Engineer: The target is the phage gp6-like head-tail connector protein from Hyphomicrobiales.

Target sequence: MASLVTLEFVKAALHIIERDENGVVLDHEDDGLIQGYIDSVEEAVLRYLRRLAVTPPWTAADAPKAVKQAIVLGVASLYDPEAPELLSGLGSSDPKNPLVGLLCMMRKPTVA

Starting minibinder sequence: GKRLRLYIFLFGKKKGKDEYEFLRAVVFVISSDGSKIYDMPVKAKKISKNEVSATVNVDGKEYTFNFDLSALDEDDNGEFMIPFLLKVN

Here is the predicted structure of the unmutated complex.
């Protein structure tokens, strides 16, 4: 199952894309770390949306763009320790949190 | 010390091989005091194989950025976005 965002998409957002003479993206020392952040943030976003157990799961092709934006913002908040922290506000459903603002309207309702 | 972060997503539609229409930007302005989200039309043009120059207006101030076209995220409808996050240090 492929991630909802690619490592390359996130690296472009973070301005750490370097290319060889043929235009091929070069490895970066933080690639493993960033992929780990992608995986962790994706899980947190899907948990907030109550979609961890939903089948079929979203793919990179059909996931809403707001979900992908939330993942990128979350990864950026982890990669830059001086950035405002965003993920704990998602866990607490803080209405002032930009990830909550992005995602709340698509959250599956709780089962009564 | 807090830092202001400007997280931009440039949206468009793929028109064909190496042809793109740039339509809108979504801009997140994030600080420790809160966040604002802006959604606006853009002035953008492709300036090389992999570079797009786009200008956004946030609170009356213009910002121009070069987006990496090779890293676009395209959906099943040919609609794409390209991210640009203000400097991560």
């Amino acid at each position: 199952m492929a991630s909802l965002v690619t490592l390359e998409f996130v690296k472009a957002a973070l301005h750490i894309i370097e290319r060889d003479e043929n235009g091929v993206v070069l490895d970066h020392e933080d690639d493993g770390l960033i992929q780990g952040y992608i995986d962790s943030v994706e899980e947190a976003v899907l948990r907030y949306l109550r979609r961890l157990a939903v089948t079929p799961p979203w793919t990179a092709a059909d996931a809403p763009k707001a979900v992908k934006q939330a993942i990128v913002l979350g990864v950026a908040s982890l990669y830059d320790p001086e950035a405002p922290e965003l993920l704990s506000g998602l866990g607490s459903s803080d209405p002032k949190n930009p990830l909550v603002g992005l995602l709340c309207m698509m959250r599956k309702p709780t089962v009564a | 010390g807090k830092r202001l972060r400007l997280y931009i997503f440039l949206f468009g539609k793929k028109k064909g091989k190496d042809e793109y229409e740039f339509l809108r930007a979504v801009v997140f302005v994030i600080s420790s005091d809160g966040s604002k989200i802006y959604d606006m039309p853009v002035k953008a043009k492709k300036i090389s194989k992999n570079e797009v120059s786009a200008t956004v207006n946030v609170d009356g101030k213009e910002y121009t950025f070069n987006f990496d076209l090779s890293a676009l995220d395209e959906d099943d409808n040919g609609e794409f976005m390209i991210p640009f996050l203000l400097k991560v240090n």

Analyst: All structures and binding effects discussed here are computed predictions, not experimental measurements.

Engineer: What does p.Ile30Leu do to the binder?

Analyst: Predicted affinity is about unchanged, so the starting design remains the incumbent, our best so far. In binder strand 2, Ile30 rests against target Leu73, Pro84, Leu86 and Pro98. Leucine reaches only the prolines, but a similarly sized hydrophobic side chain apparently suffices.

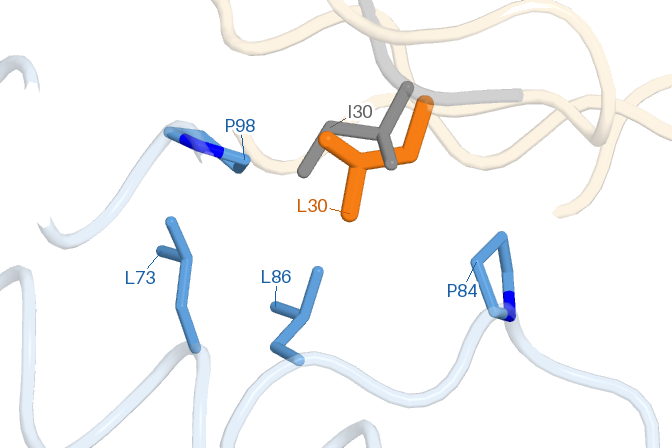
The p.Ile30Leu swap beside target Leu73, Pro84, Leu86 and Pro98, with the old side chain gray, the new one orange and target residues blue. Dashes in these pictures mark polar contacts in a single prediction; the text follows the consensus of the predictions, so the two can differ.

Engineer: And p.Asp76Pro/p.Leu85Ser?

Analyst: This variant is predicted to stabilize the complex and becomes the incumbent. In binder strand 8, Ser85 keeps the backbone hydrogen bond to target Ala13 and adds one through its hydroxyl, while the bond to target His15 disappears. Binder loop position 76 only grazes target Ala61 either way. The hydroxyl or a stiffer loop could help, but neither swap is isolated.

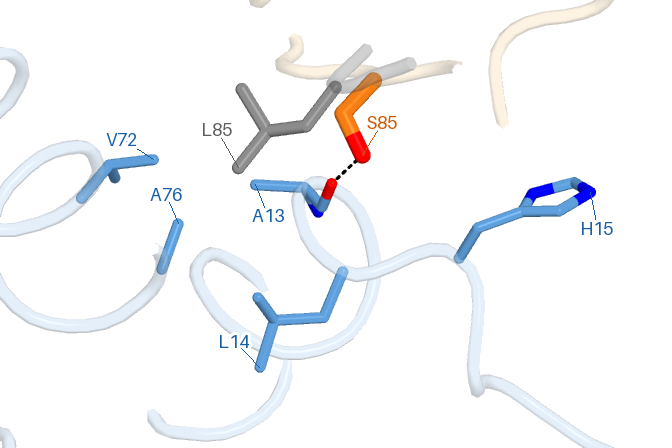
The p.Leu85Ser swap near target Ala13, Leu14 and His15.

Engineer: How does p.Tyr7Leu/p.Ser85Asn compare with that?

Analyst: Predicted affinity falls sharply. In binder strand 1, Tyr7 lies against target Leu73 and Ala76, whereas leucine meets Leu73 and Ala13. Binder Asn85 loses the serine's hydrogen bonds to target Ala13. Either change could be responsible, and neither is kept.

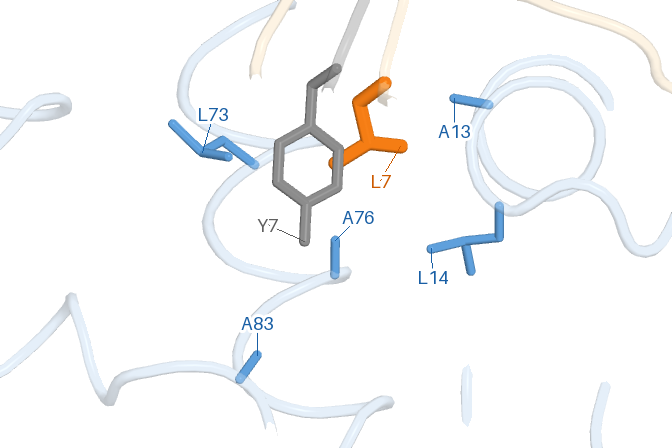
The p.Tyr7Leu swap with target Ala13, Leu73 and Ala76.

Engineer: What about p.Tyr7Asp alone?

Analyst: It is predicted to destabilize the complex. Aspartate still touches target Leu73 but loses Ala76, and binder Arg5 gives up its salt bridge to target Asp80 for other contacts. A short, charged side chain probably covers this hydrophobic helix surface less well than a ring.

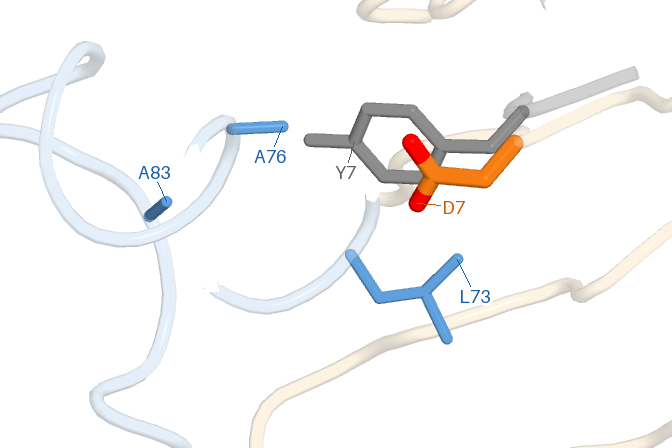
Target Leu73, Ala76 and Ala83 around p.Tyr7Asp.

Engineer: What happens with p.Phe84Met?

Analyst: Predicted affinity rises, making this the incumbent. Both side chains lean on target His15 from binder strand 8. Elsewhere, binder Asp68 gains contact with target Ile17, and binder Phe9 loses target Leu73. The swap earns the credit, though these contacts don't clearly explain why.

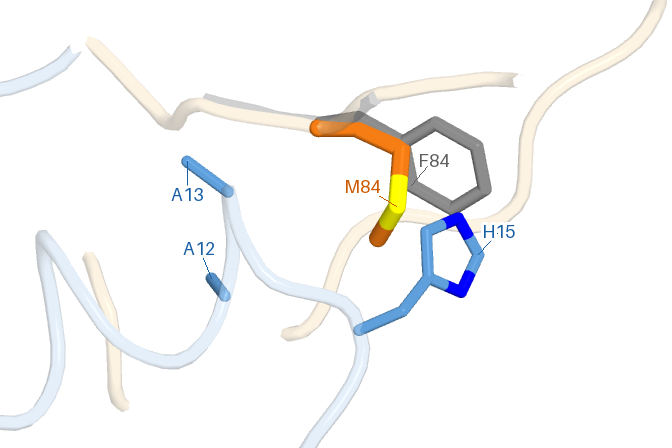
The p.Phe84Met swap beside target Ala12, Ala13 and His15.

Engineer: And adding p.Phe65Glu/p.Asp73Met?

Analyst: The pair is predicted to stabilize the complex and is carried into the incumbent. In binder strand 7, Asp73 touches target Phe9 and forms a salt bridge with Lys68. Methionine gives up the charge pairing but spreads across target Val5, Thr6, Phe9, Ala60 and Lys68. Binder Glu79 also gains a salt bridge to target Lys65. Broader nonpolar contact is a plausible cause, although binder position 65, without lasting target contact before or after, may contribute.

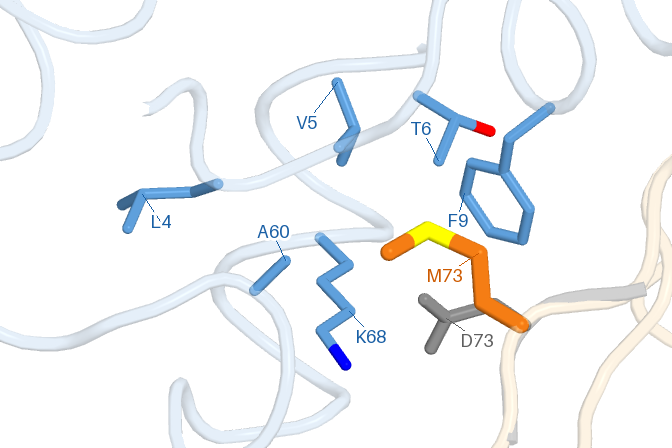
The p.Asp73Met swap among target Val5, Thr6, Phe9, Ala60 and Lys68.

Engineer: How about p.Phe11Tyr/p.Met84Tyr?

Analyst: Predicted affinity holds about level, and the incumbent stays. Binder Tyr11, in strand 1, retains contact with target Lys65 and adds a hydrogen bond to Gln69. Binder Tyr84 rests on target His15, which the incumbent's methionine now only brushes. Added contacts need not bring a net gain.

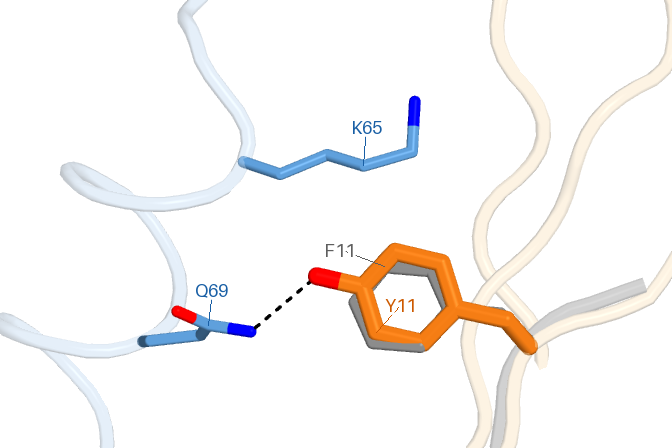
The p.Phe11Tyr swap with target Lys65 and Gln69.

Engineer: What follows from p.Asn50Gln/p.Pro83Met?

Analyst: It is predicted to destabilize the complex greatly. Binder Pro83, in strand 8, sits against target Phe9, Ala12 and Ala13. Methionine trades Ala12 for target Val72, while binder Phe9, Phe28 and Ile30 each lose some contact. Binder Gln50 also eases away from target Arg19. The longer side chain at 83 may disturb the fit, but the swaps aren't separated here.

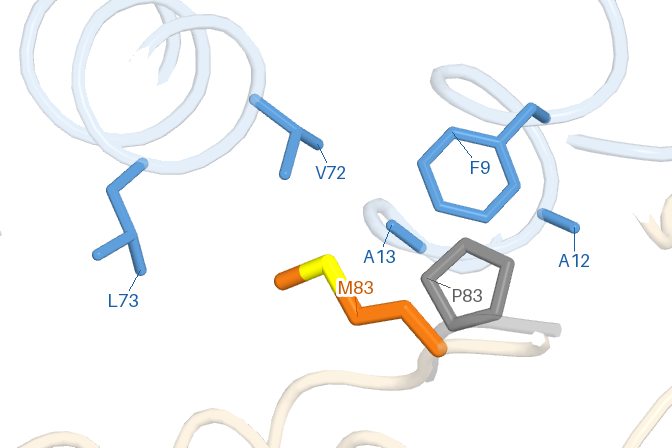
Target Phe9, Ala12, Ala13 and Val72 around p.Pro83Met.

Engineer: And p.Tyr7Met/p.Ser70Asn?

Analyst: Predicted affinity falls. Binder Met7 keeps target Leu73 but exchanges Ala76 for Val72. In a binder loop, Asn70 touches target Arg19 without the hydrogen bond that serine makes. Either could matter, though losing target Ala76 is common to the leucine, aspartate and methionine replacements of binder Tyr7.

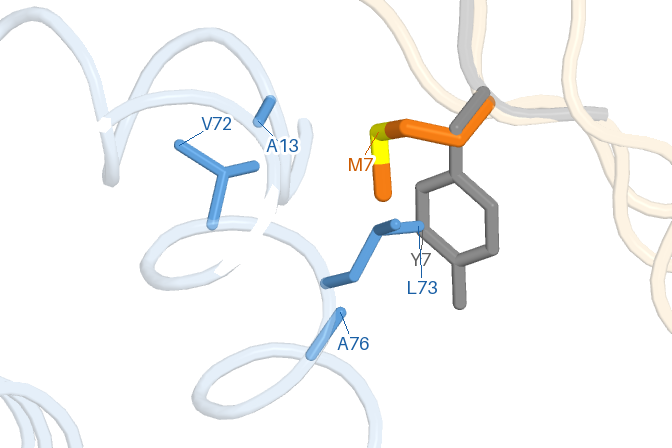
The p.Tyr7Met swap near target Val72, Leu73 and Ala76.

Engineer: What does p.Asn66Asp/p.Pro83Gly do?

Analyst: A steep fall in predicted affinity results, and the binder shifts on the target. Binder Gly83 makes a backbone hydrogen bond to target Ala13 but loses proline's packing, and binder Tyr7 leaves target Leu73 and Ala76. Binder position 66 has no persistent target contact in either form. That suggests, without proving it, that proline's compact, rigid ring helps seat the binder.

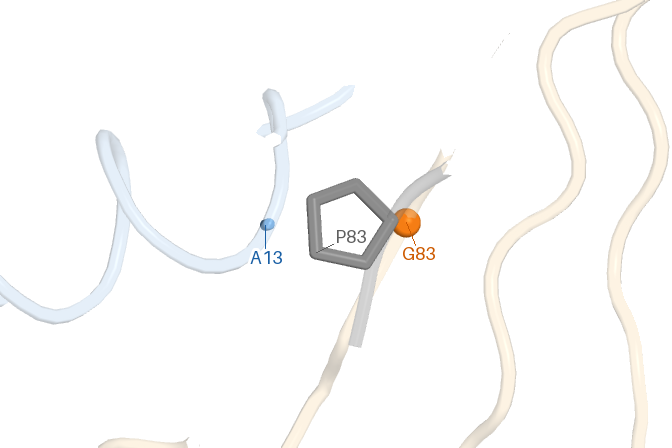
The p.Pro83Gly swap by target Ala13, with the old binder superimposed on the new pose.

Engineer: How does p.Ile30Ser fare?

Analyst: It is predicted to destabilize the complex severely. The variant has no reliable placement on the target, so its contacts can't be described. Small, polar serine presumably cannot replace isoleucine against target Leu73, Pro84, Leu86 and Pro98.

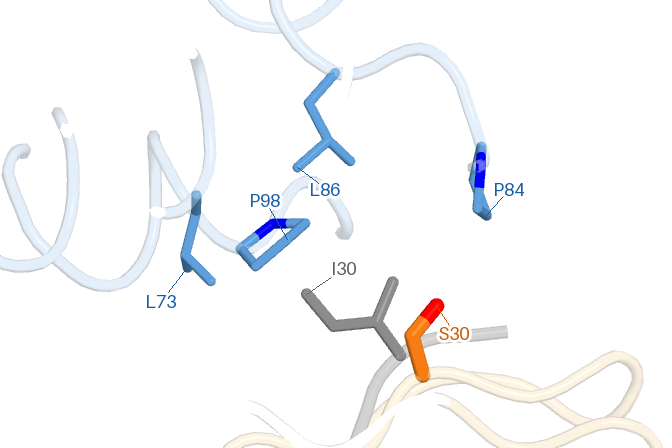
The p.Ile30Ser variant overlaid on the earlier pose, with target Leu73, Pro84, Leu86 and Pro98.

Engineer: And p.Ile30Lys?

Analyst: Predicted affinity again falls sharply, with no trustworthy binding arrangement. Lysine has a long hydrocarbon stem, but it would bring a charge into that nonpolar patch. Taken with leucine and serine, this suggests that binder position 30 needs to be hydrophobic.

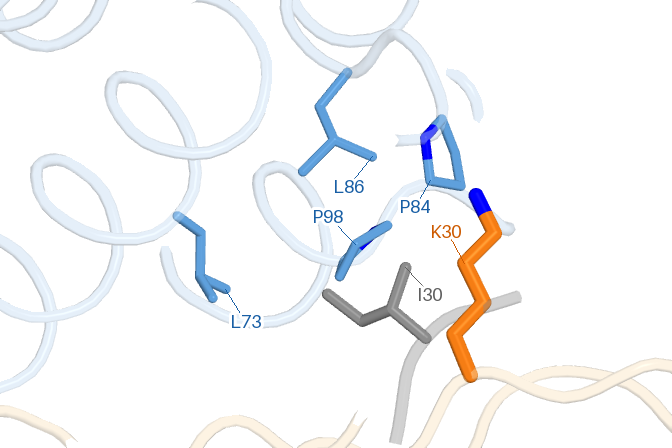
The p.Ile30Lys variant placed in the earlier pose, beside target Leu73, Pro84, Leu86 and Pro98.

Engineer: What about p.Phe9Thr/p.Pro83Arg?

Analyst: The pair is predicted to destabilize the complex greatly, leaving the binder's position uncertain. In the incumbent, binder Phe9 in strand 1 meets target Phe9, Gln69 and Val72, and binder Pro83 touches that same target ring. Removing an aromatic group and introducing a bulky charge could each disrupt this cluster.

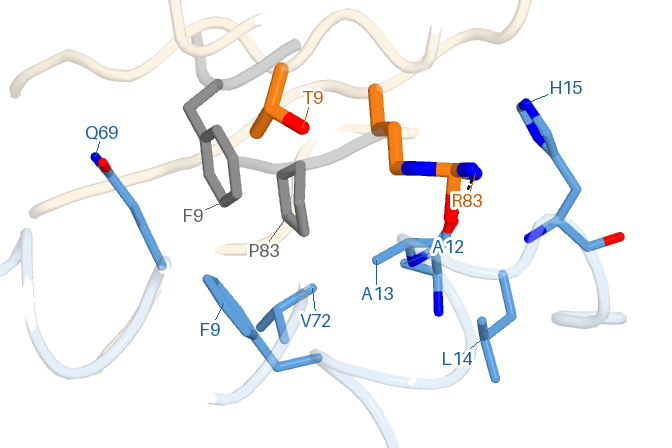
The p.Phe9Thr/p.Pro83Arg swaps with target Phe9, Ala12, Ala13, Gln69 and Val72.

Engineer: And p.Phe9Ile/p.Asn50Gln?

Analyst: Here predicted affinity falls. Binder Ile9 keeps target Gln69 but loses target Phe9 and Val72, while binder loop position 50 touches target Arg19 before and after. Binder Ile30 also loses some packing. Isoleucine may lack the ring's reach, although the glutamine can't be excluded as a cause.

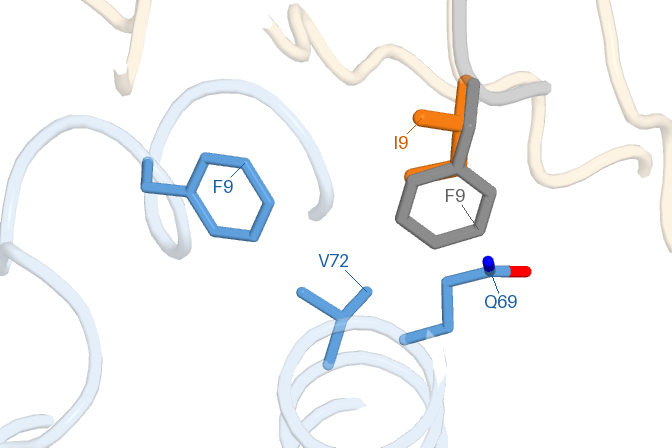
Target Phe9, Gln69 and Val72 around p.Phe9Ile.

Engineer: What is the effect of p.Met81Leu?

Analyst: Predicted affinity is essentially the same, so the incumbent keeps methionine. From binder strand 8, Met81 spans target Phe9, Lys65, Lys68 and Gln69. Leucine retains just Phe9 and Lys65, which suggests that this smaller hydrophobic footprint is enough.

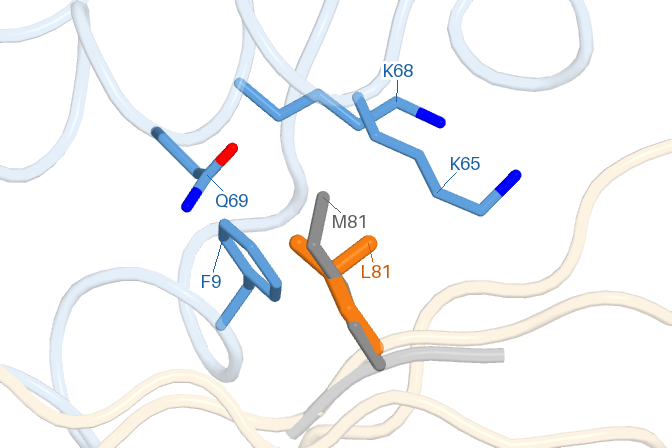
The p.Met81Leu swap among target Phe9, Lys65, Lys68 and Gln69.

Engineer: How about p.Ala71Asn?

Analyst: It is predicted to destabilize the complex markedly. Binder Ala71 tucks against target Glu8 from a loop, whereas asparagine only skims Glu8 and Arg19. Binder Asn50 loses target Arg19, and binder Ser85 loses its backbone hydrogen bond to target His15. The larger polar group may not fit where the methyl does.

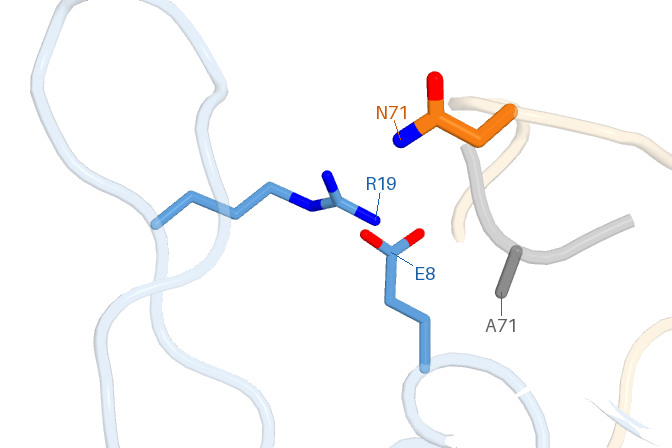
The p.Ala71Asn swap near target Glu8 and Arg19, with the old binder aligned to the new pose.

Engineer: And p.Glu79Gly?

Analyst: Predicted affinity falls a long way. Binder Glu79, in strand 8, forms a salt bridge with target Lys65, while glycine makes no lasting contact. Glycine also tends to weaken strands, so both the lost charge and a looser backbone could contribute.

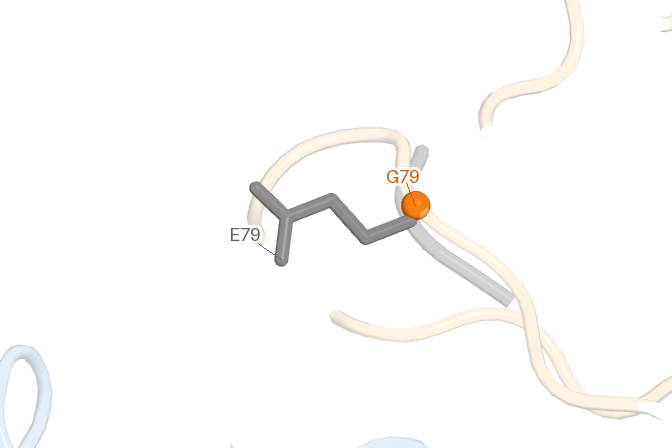
The p.Glu79Gly swap with the old binder overlaid on the new pose and no target residue near enough to draw.

Engineer: What does p.Met73Tyr/p.Asp75Phe do?

Analyst: It is predicted to destabilize the complex severely, and no dependable pose emerges. Both swaps lie in binder strand 7. Tyrosine may be too bulky for methionine's place between target Val5, Phe9 and Ala60, and phenylalanine cannot reproduce binder Asp75's salt bridge to target Lys65. Their separate effects are unknown.

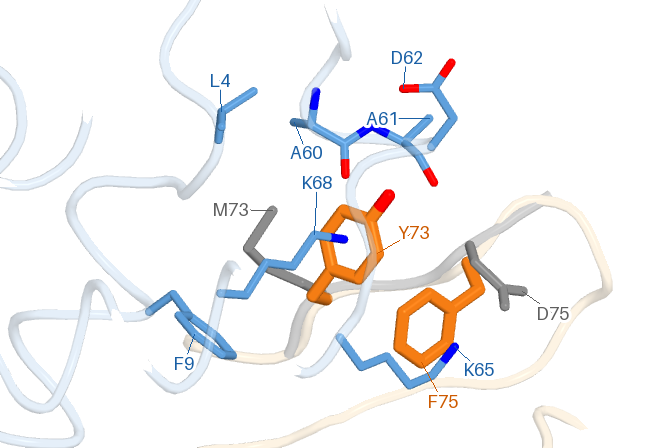
The p.Met73Tyr/p.Asp75Phe variant superimposed on the earlier pose, with target Leu4, Phe9, Ala60, Lys65 and Lys68.

Engineer: Which design comes out best overall?

Analyst: The incumbent carrying p.Phe65Glu/p.Asp73Met/p.Asp76Pro/p.Phe84Met/p.Leu85Ser. Its predicted affinity is far above that of the start, and its interface is modelled with confidence.

Final sequence: GKRLRLYIFLFGKKKGKDEYEFLRAVVFVISSDGSKIYDMPVKAKKISKNEVSATVNVDGKEYTENFDLSALMEDPNGEFMIPMSLKVN

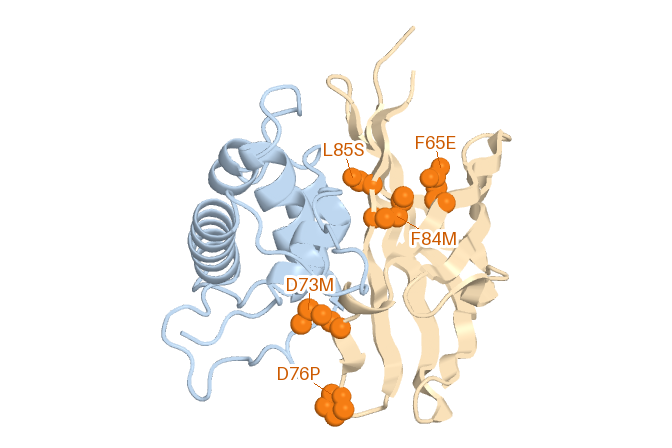
The whole final complex, with the target pale blue, the binder pale orange and side chains that differ from the start as orange spheres.

Engineer: So what does this target want from a binder?

Analyst: The predictions favor a hydrophobic strand face against the target's helices and neighboring loops. On the binder, that means isoleucine or leucine at 30, methionine or leucine at 81, and probably aromatic rings at 7 and 9 with proline at 83. Methionine is favored over phenylalanine at 84 and, on evidence from paired swaps, suits 73.

Around that face, they favor small alanine at binder position 71 and glutamate at 79 opposite target Lys65. Less certainly, they favor binder Asp75 beside the same lysine, and serines at 70 and 85 for hydrogen bonds to target Arg19 and Ala13. They argue against polar or charged residues at binder position 30, aspartate at 7, asparagine at 71 and glycine at 79. Paired variants also warn against replacing binder Phe9 or Pro83, or putting bulky rings at both 73 and 75.